# Shaping an antibody against a vacuolar ATPase F subunit

The target is the F subunit of a vacuolar H+-transporting two-sector ATPase from Gammaproteobacteria. The site is a largely helical surface where charged and hydrophobic side chains mix.

Target sequence: MSIPHYIGDADTAAALRLAGVQVYVPGEDEDAEALFQQRLAETDFLLLGTAFARRLPPQTLKAALQAGQPLVAVIPDVLGREDFIGESVRLRRELGWGSTT

Starting antibody Fv: VH: QVQLVESGGGVVKPGGSLRVSCVVSGFTFREYAMHWVRQAPGKGLEWVSSIYPDSSYINYAESVKGRFTISRDNAKNSLYLQMNSLRAEDTAVYYCARFDFIDGEIYWFDPWGQGTLVTVSS VL: QAVVTQPPSVSGAPGQRVIISCTGSGSDIGEDNDVHWYQQLPGTAPKLLIYGNNKRPSGVPDRFSGSKSGTSASLAITGLQAEDEADYYCQSDTDDNTWVFGGGTKLTVL

In silico complex, binder last:
């Protein structure tokens, strides 16, 4: 079973890295679709920040969601949350990812 | 308060060019895909073009490909549509619209600007 | 070429219920795409009314409802009011990241 990957903003990435997620913070100039396809090939679970998901053409994201392998999910931006630690724990539980090491 | 304000409409002869603009406030413009949708007088809505936040993905309706160019300037919160080789059938009110989604599966246009009228007349 | 069809007009008396249909092929309206509805009051820009087949944005009264079945979607308006007199557009997506609107339905309140 592969480690979950995350593409999105730096603040959410930092928190998820502490939870053992492999994280990627794309630049504004970076080709979002190419990055998405590359990361999609490298994991069984790919998480997308909402802002990054907005950069993808809808049919690209819909096709990945319909394929179901790997699993893809769009998650909320941590900047809107004051109880971020609670969100990180809930996310781990919902994904069935297991406890931290 | 979210606002989208189009400008730059006017009267132009067939074969001419015009650029319309949309200035945005009240949301983080650089994070959203944006679209142009037009409405000919007394007619329905027609999607024209889209541009995504990194400008690397851009799409056009077949009726405007090769003639229209969408662009954005995130530093100015501005969306543009350069219209070249204009034809009578391009006469319409041009709306800019924010593109939003939930869960990466459901996508819609909200909000819309009030539009700017482009008239192509000899 | 995507085609999504609406009746050109519907009418109803105040307090009545009206239904506006939106019909396409399976590639235009089907299992894998959603239908959205926009209201355009006379002389104004379109406004989102229903998204994702049946969801209401904040501020839209619950007398507006949407549904989708097979290749057809419907907007229902109950408790019809004079201010509901407007044009109504359905909209769907396509396989190639293009967007298609129905031809529009003019609602007249008698």
């Amino acid at each position: 079973m592969s480690i979950p990957h995350y593409i999105g903003d730096a603040d959410t990435a930092a928190a998820l890295r502490l939870a053992g997620v492999q994280v990627y913070v794309p630049g504004e100039d970076e080709d979002a679709e190419a990055l998405f396809q590359q990361r999609l090939a490298e994991t069984d679970f790919l998480l997308l920040g909402t802002a990054f998901a907005r950069r993808l053409p809808p049919q690209t994201l819909k096709a990945a969601l319909q394929a179901g392998q790997p699993l893809v999910a769009v998650i909320p931006d941590v900047l809107g949350r004051e109880d971020f630690i609670g969100e990180s724990v809930r996310l781990r539980r919902e994904l069935g990812w297991g406890s931290t090491t | 308060q979210v606002q989208l304000v189009e400008s730059g409409g006017g009267v132009v002869k067939p074969g001419g060019s015009l650029r319309v603009s949309c200035v945005v406030s009240g949301f983080t413009f650089r994070e959203y895909a944006m679209h142009w949708v037009r409405q000919a007088p007394g007619k329905g809505l027609e999607w024209v073009s889209s541009i995504y936040p990194d400008s690397s993905y851009i799409n056009y309706a077949e009726s405007v490909k090769g003639r229209f160019t969408i662009s954005r300037d995130n530093a100015k919160n501005s969306l543009y549509l350069q219209m070249n080789s204009l034809r009578a059938e391009d006469t319409a009110v041009y709306y800019c619209a924010r593109f939003d989604f939930i869960d990466g599966e459901i996508y819609w246009f909200d909000p819309w600007g009030q539009g700017t009228l482009v008239t192509v007349s000899s | 070429q995507a085609v999504v069809t609406q009746p050109p007009s519907v009418s109803g008396a105040p307090g009545q219920r009206v239904i506006i249909s939106c019909t396409g092929s399976g590639s235009d309206i089907g299992e894998d795409n959603d239908v959205h509805w926009y209201q355009q009051l006379p002389g104004t820009a379109p406004k989102l009314l229903i998204y994702g087949n049946n969801k209401r944005p904040s501020g839209v009264p619950d007398r507006f409802s949407g549904s989708k079945s097979g290749t057809s979607a419907s907007l229902a308006i109950t408790g019809l009011q004079a201010e509901d007199e407007a044009d109504y557009y359905c909209q769907s997506d396509t396989d190639d990241n293009t967007w298609v609107f129905g031809g529009g339905t003019k609602l007249t309140v008698l």

All structures and effects on binding here are computed rather than measured, with each verdict reflecting how a modelled interface is judged. Numbering is sequential along each chain, and antibody residues are marked VH or VL. Each mutant is built on and compared with the best design so far, the template.

## CDR-H3 and CDR-L3

Q: VH Phe101 rests against target Thr50, Ala53 and Arg54. What happens when F101Y adds a hydroxyl?

A: The mutant underperforms badly in silico, and no reliable binding pose emerges. The ring may sit too snugly to accommodate an extra polar group.

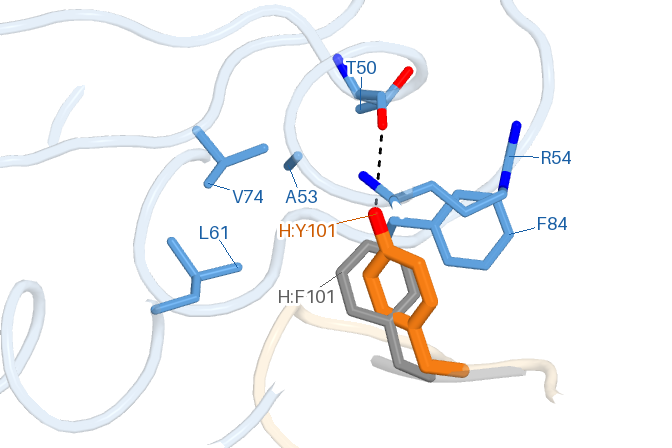
VH F101Y near target Thr50, Ala53 and Arg54, with the old side chain gray, the new one orange and the target's residues blue. In every panel, a dashed line is a polar contact in that particular model; the text goes by what most predictions agree on, which may be fewer bonds.

Q: VH Glu105 lies against target Leu65, while VL Asp95 grazes target Gln59. How do VH E105L and VL D95S fare together?

A: They are predicted to strengthen binding, and both enter the template. The new residues keep the same partners. Elsewhere, VH Arg30 gains a salt bridge to target Glu28, while some packing on target Leu56 and Pro57 is lost. Leucine plausibly suits a hydrophobic neighbour better than glutamate does, but neither mutation can be credited alone.

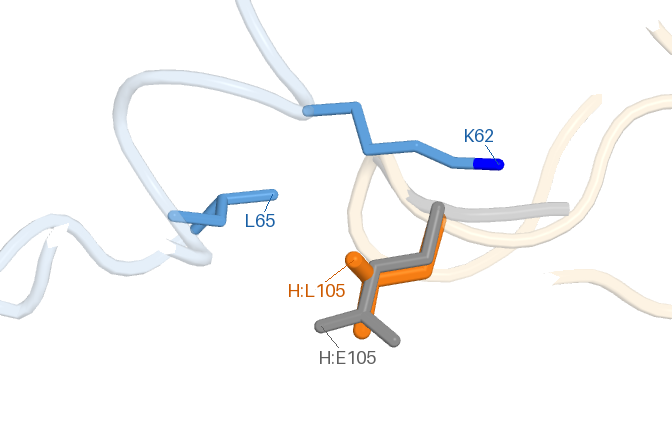
VH E105L beside target Lys62 and Leu65.

Q: VH Tyr107 presses on target Pro58. What does Y107K do?

A: It is predicted to weaken binding sharply, and the antibody can no longer be placed with confidence. Aromatic rings pack well on proline, and lysine probably gives up that fit while bringing positive charge near target Lys62.

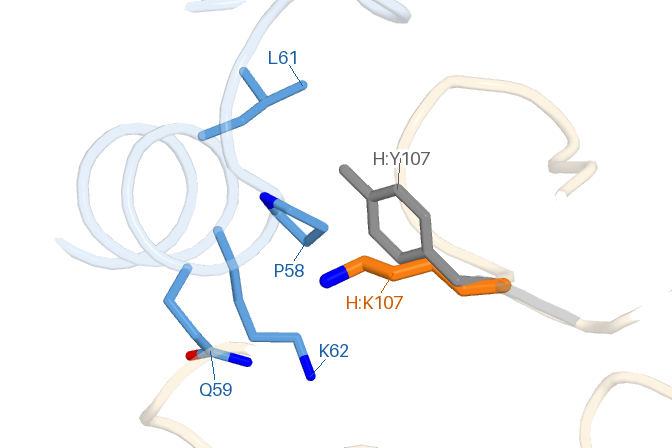
VH Y107K, overlaid on the template's pose, near target Pro58 and Lys62.

Q: VL Asp93 forms a hydrogen bond with target Gln59 and a salt bridge with target Lys62. What follows when D93G removes the side chain?

A: Predicted binding hardly changes, and the template stays. Glycine makes no lasting contact, but new hydrogen bonds join VL Asp32 to target Gln66 and VL Asn33 to target Lys62, perhaps making up the loss.

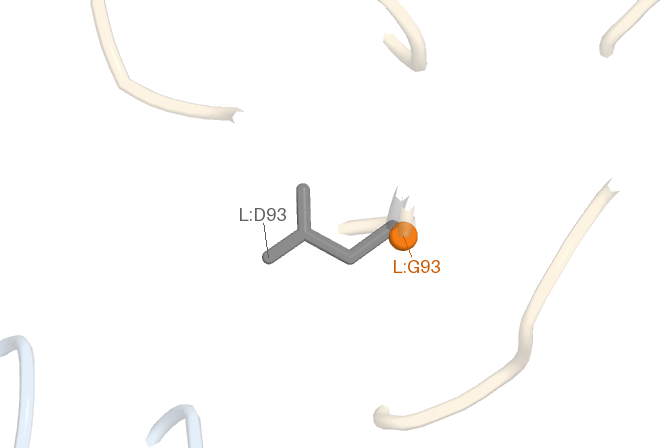
VL D93G, with the template overlaid on the mutant's pose and no target residue close enough to show.

Q: VH Phe101 now touches target Val74 as well as Thr50, Ala53 and Arg54, and VL Ser95 brushes target Gln59. What about VH F101Y with VL S95L?

A: This mutant greatly underperforms in silico and yields no trustworthy pose. Tyrosine is the likely cause, since it does the same alone, so the effect of VL S95L remains unknown.

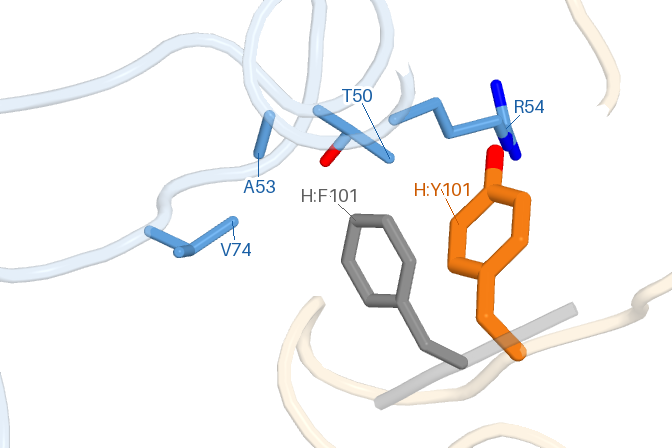
VH F101Y, overlaid on the template's pose, among target Thr50, Ala53, Arg54 and Val74.

Q: VH Gly104 skims target Leu61, Lys62, Leu65 and Val74, and VH Tyr107 sits on target Pro58. What comes of pairing G104F with Y107R?

A: Much weaker binding is predicted. The phenylalanine reaches target Ala53, Arg54, Leu61, Val74 and Phe84, and the arginine still meets Pro58. However, the pose shifts: despite gains elsewhere, VH Arg30 loses target Glu28 and VH Tyr32 loses target Arg54. Either the added bulk or the missing tyrosine ring could be responsible. New contacts need not mean a better interface.

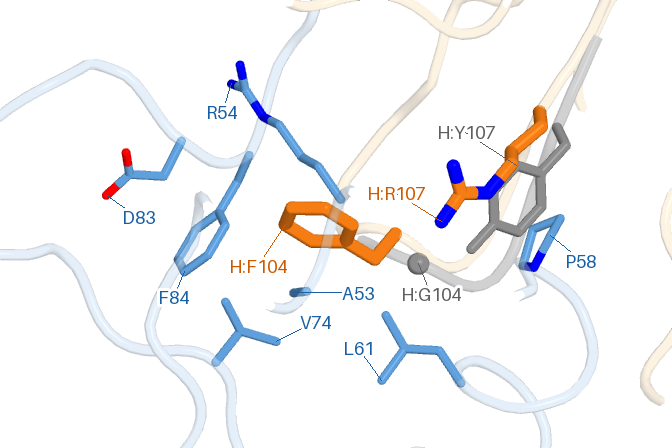
VH G104F and Y107R in the mutant's pose, near target Arg54, Pro58, Leu61 and Phe84.

## CDR-H2

Q: VH Pro53 nestles against target Arg54 and Arg55. How does P53Y compare?

A: It underperforms by a wide margin in silico, leaving no dependable pose to inspect. Proline may hold the loop in shape, or tyrosine may simply be too large here.

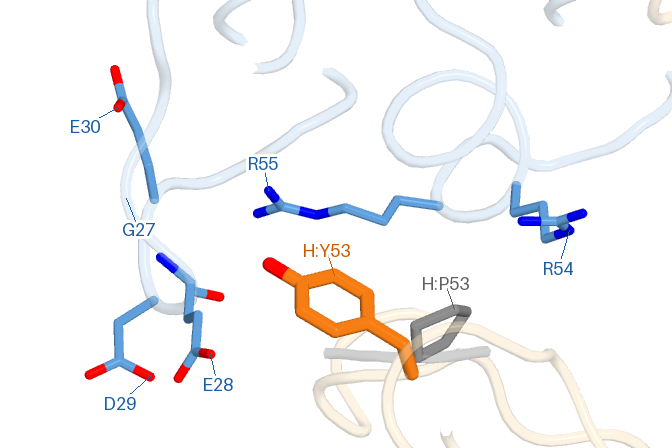
VH P53Y, overlaid on the template's pose, near target Glu28, Asp29, Arg54 and Arg55.

Q: VH Ser56 has no consistent partner on the target. What is the effect of S56H?

A: The mutant outperforms the template in silico and replaces it. Histidine lies against target Asp31, and the pose shifts. VH Asp54 now meets target Asp29 and hydrogen-bonds to the backbone of target Ala32, while VH Tyr52 regains target Leu56. The longer polar side chain seems to help draw the target's acidic loop into the interface.

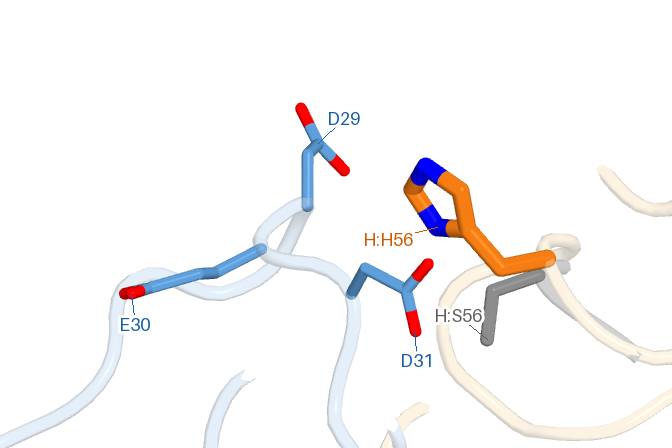
VH S56H in the mutant's pose, beside target Asp29, Glu30 and Asp31.

## CDR-L3 and the rim

Q: VL Thr94 makes a backbone hydrogen bond to target Gln59. Does T94N matter?

A: The mutant performs about the same in silico and is not kept. Asparagine holds no stable contact, which suggests that this bond contributes little.

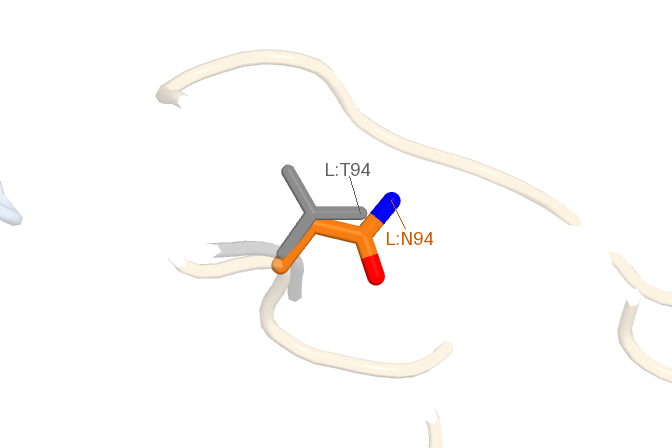
VL T94N, with no target residue close enough to show.

Q: VL Asp96 only brushes target Gln59, whereas VL Trp99 leans on target Pro58. What do D96A and W99F do together?

A: They leave predicted binding roughly level, so the template stands. Alanine still grazes Gln59, the smaller ring loses its hold on Pro58, and the hydrogen bond from VL Thr94 disappears. These contacts appear dispensable, although the mutations could offset each other.

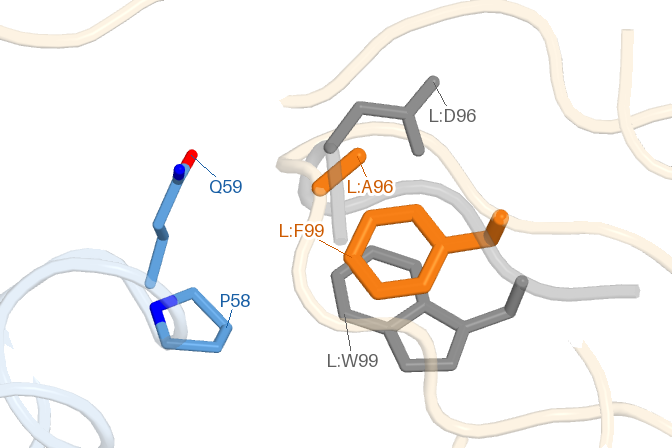
VL W99F and D96A near target Pro58 and Gln59.

Q: VH Asp110, at the base of CDR-H3, makes no regular target contact. Where does D110T lead?

A: It is predicted to weaken binding. Threonine faintly touches target Leu91 and Leu95, VL Tyr51 gains target Leu91, and VH Leu105 gains target Lys62. Meanwhile, VH Pro53 loses target Arg54 and VH Phe101 loses target Thr50. The aspartate may support a loop shape that keeps these central contacts seated.

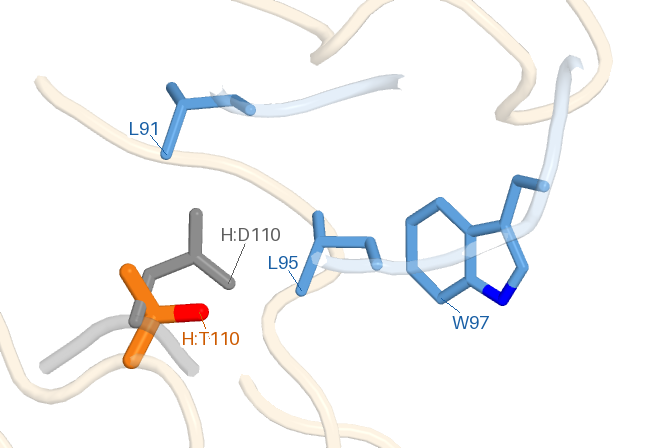
VH D110T near target Leu91, Leu95 and Trp97.

Q: VH Thr28 has no settled contact, and VH Asp103 just reaches target Leu65 and Val74. How does T28H with D103I perform?

A: The pair underperforms in silico. Histidine meets target Arg81 and isoleucine settles on Val74 in a shifted pose. Target Arg54 gains a salt bridge with VH Glu31, but loses one with VH Asp100, along with its packing against VH Pro53. That rearrangement may cost more than the new contacts return, though neither mutation is tested alone.

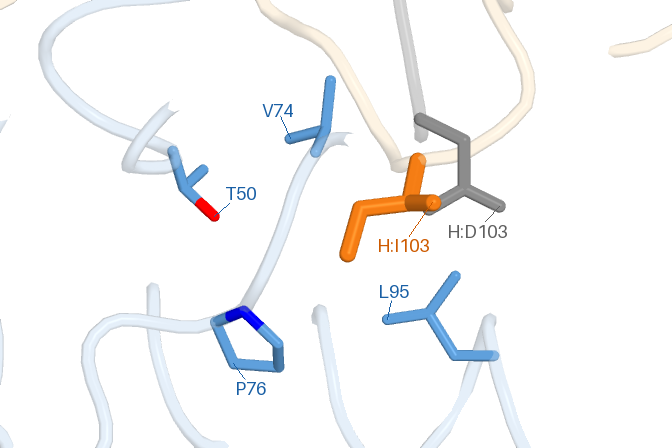
VH D103I in the mutant's pose, near target Thr50, Val74 and Pro76.

Q: VL Ser58, in CDR-L2, lightly touches target Arg92 and Trp97. What does S58A change?

A: Predicted binding is essentially unchanged, and the template keeps serine. Alanine has no persistent contact, so those glancing interactions probably add little.

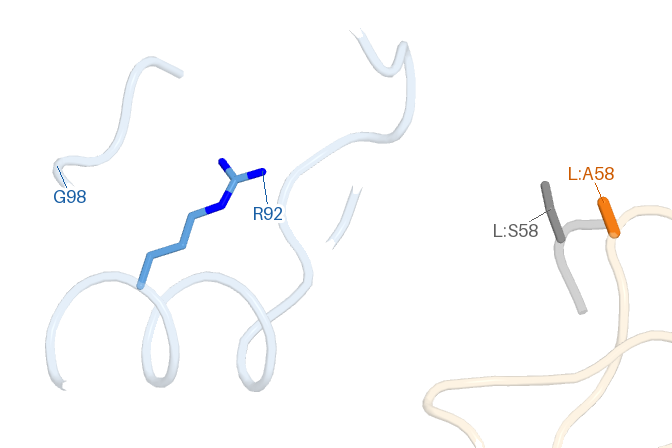
VL S58A near target Arg92 and Gly98.

## CDR-H3 around target Arg54 and Pro58

Q: VH Phe99 lies against target Pro58. What happens when F99E trades the ring for an acid?

A: Binding is predicted to strengthen, and the mutation joins the template. Glutamate only skims target Arg54 and Pro58, so direct contacts do not explain the gain. Longer-range attraction to the arginine is one possibility.

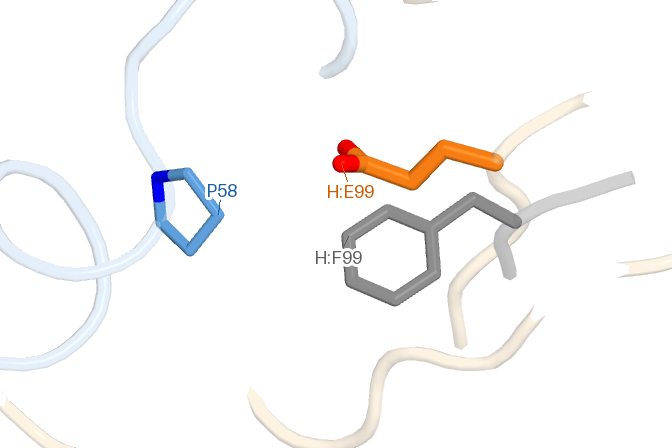
VH F99E beside target Pro58.

Q: VH Phe101 still covers target Thr50, Ala53 and Arg54. How does F101I, with its branched hydrophobic side chain, fare?

A: It underperforms the template in silico. Isoleucine keeps Ala53 and Arg54 but loses Thr50, suggesting that the ring's reach and flat shape matter alongside its hydrophobicity.

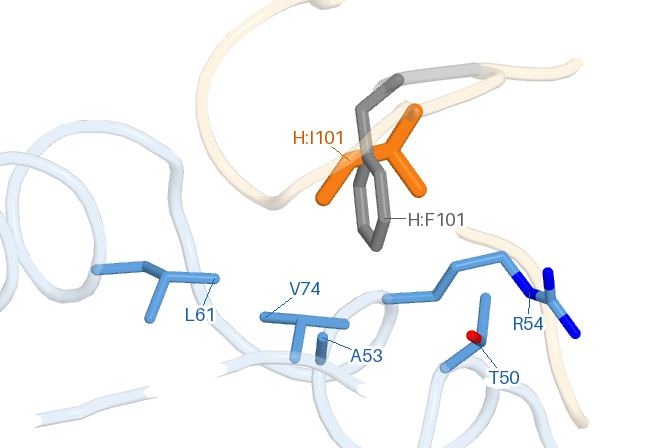
VH F101I near target Thr50, Ala53 and Arg54.

## The whole interface

The best design carries VH S56H, F99E and E105L with VL D95S, and it far outperforms the starting antibody in silico.

Final sequence: VH: QVQLVESGGGVVKPGGSLRVSCVVSGFTFREYAMHWVRQAPGKGLEWVSSIYPDSHYINYAESVKGRFTISRDNAKNSLYLQMNSLRAEDTAVYYCAREDFIDGLIYWFDPWGQGTLVTVSS VL: QAVVTQPPSVSGAPGQRVIISCTGSGSDIGEDNDVHWYQQLPGTAPKLLIYGNNKRPSGVPDRFSGSKSGTSASLAITGLQAEDEADYYCQSDTSDNTWVFGGGTKLTVL

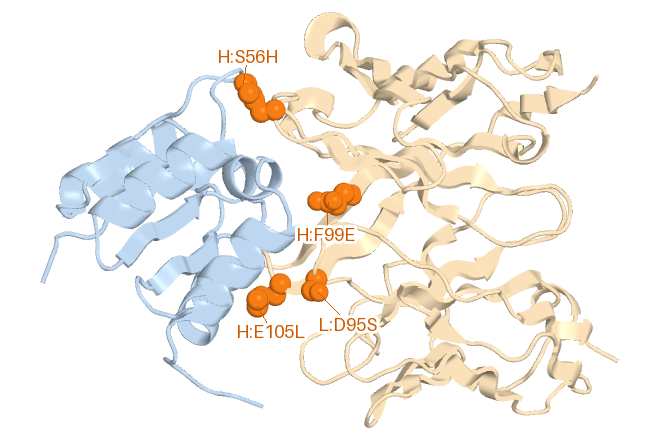
The final complex, with the target pale blue, the antibody pale orange and the side chains that differ from the start as orange spheres.

The predictions favor a binder centred on target Arg54 and Pro58. They prefer phenylalanine at VH 101, compact proline at VH 53 and an aromatic tyrosine at VH 107. Acidic residues suit the target's arginines: VH Asp100 pairs with Arg54, VH Asp54 pairs with Arg55, and glutamate is preferred to phenylalanine at VH 99.

Around that core, they favor histidine at VH 56 facing target Asp31, and aspartate at VH 110. Leucine at VH 105 against target Leu65 also looks suitable, though it is tested only with VL D95S. The light-chain contacts near target Gln59 and Lys62 are more forgiving.

The predictions discourage a hydroxyl or a smaller side chain at VH 101, a bulky ring at VH 53, positive charge at VH 107, and new contacts gained at the expense of those around target Arg54.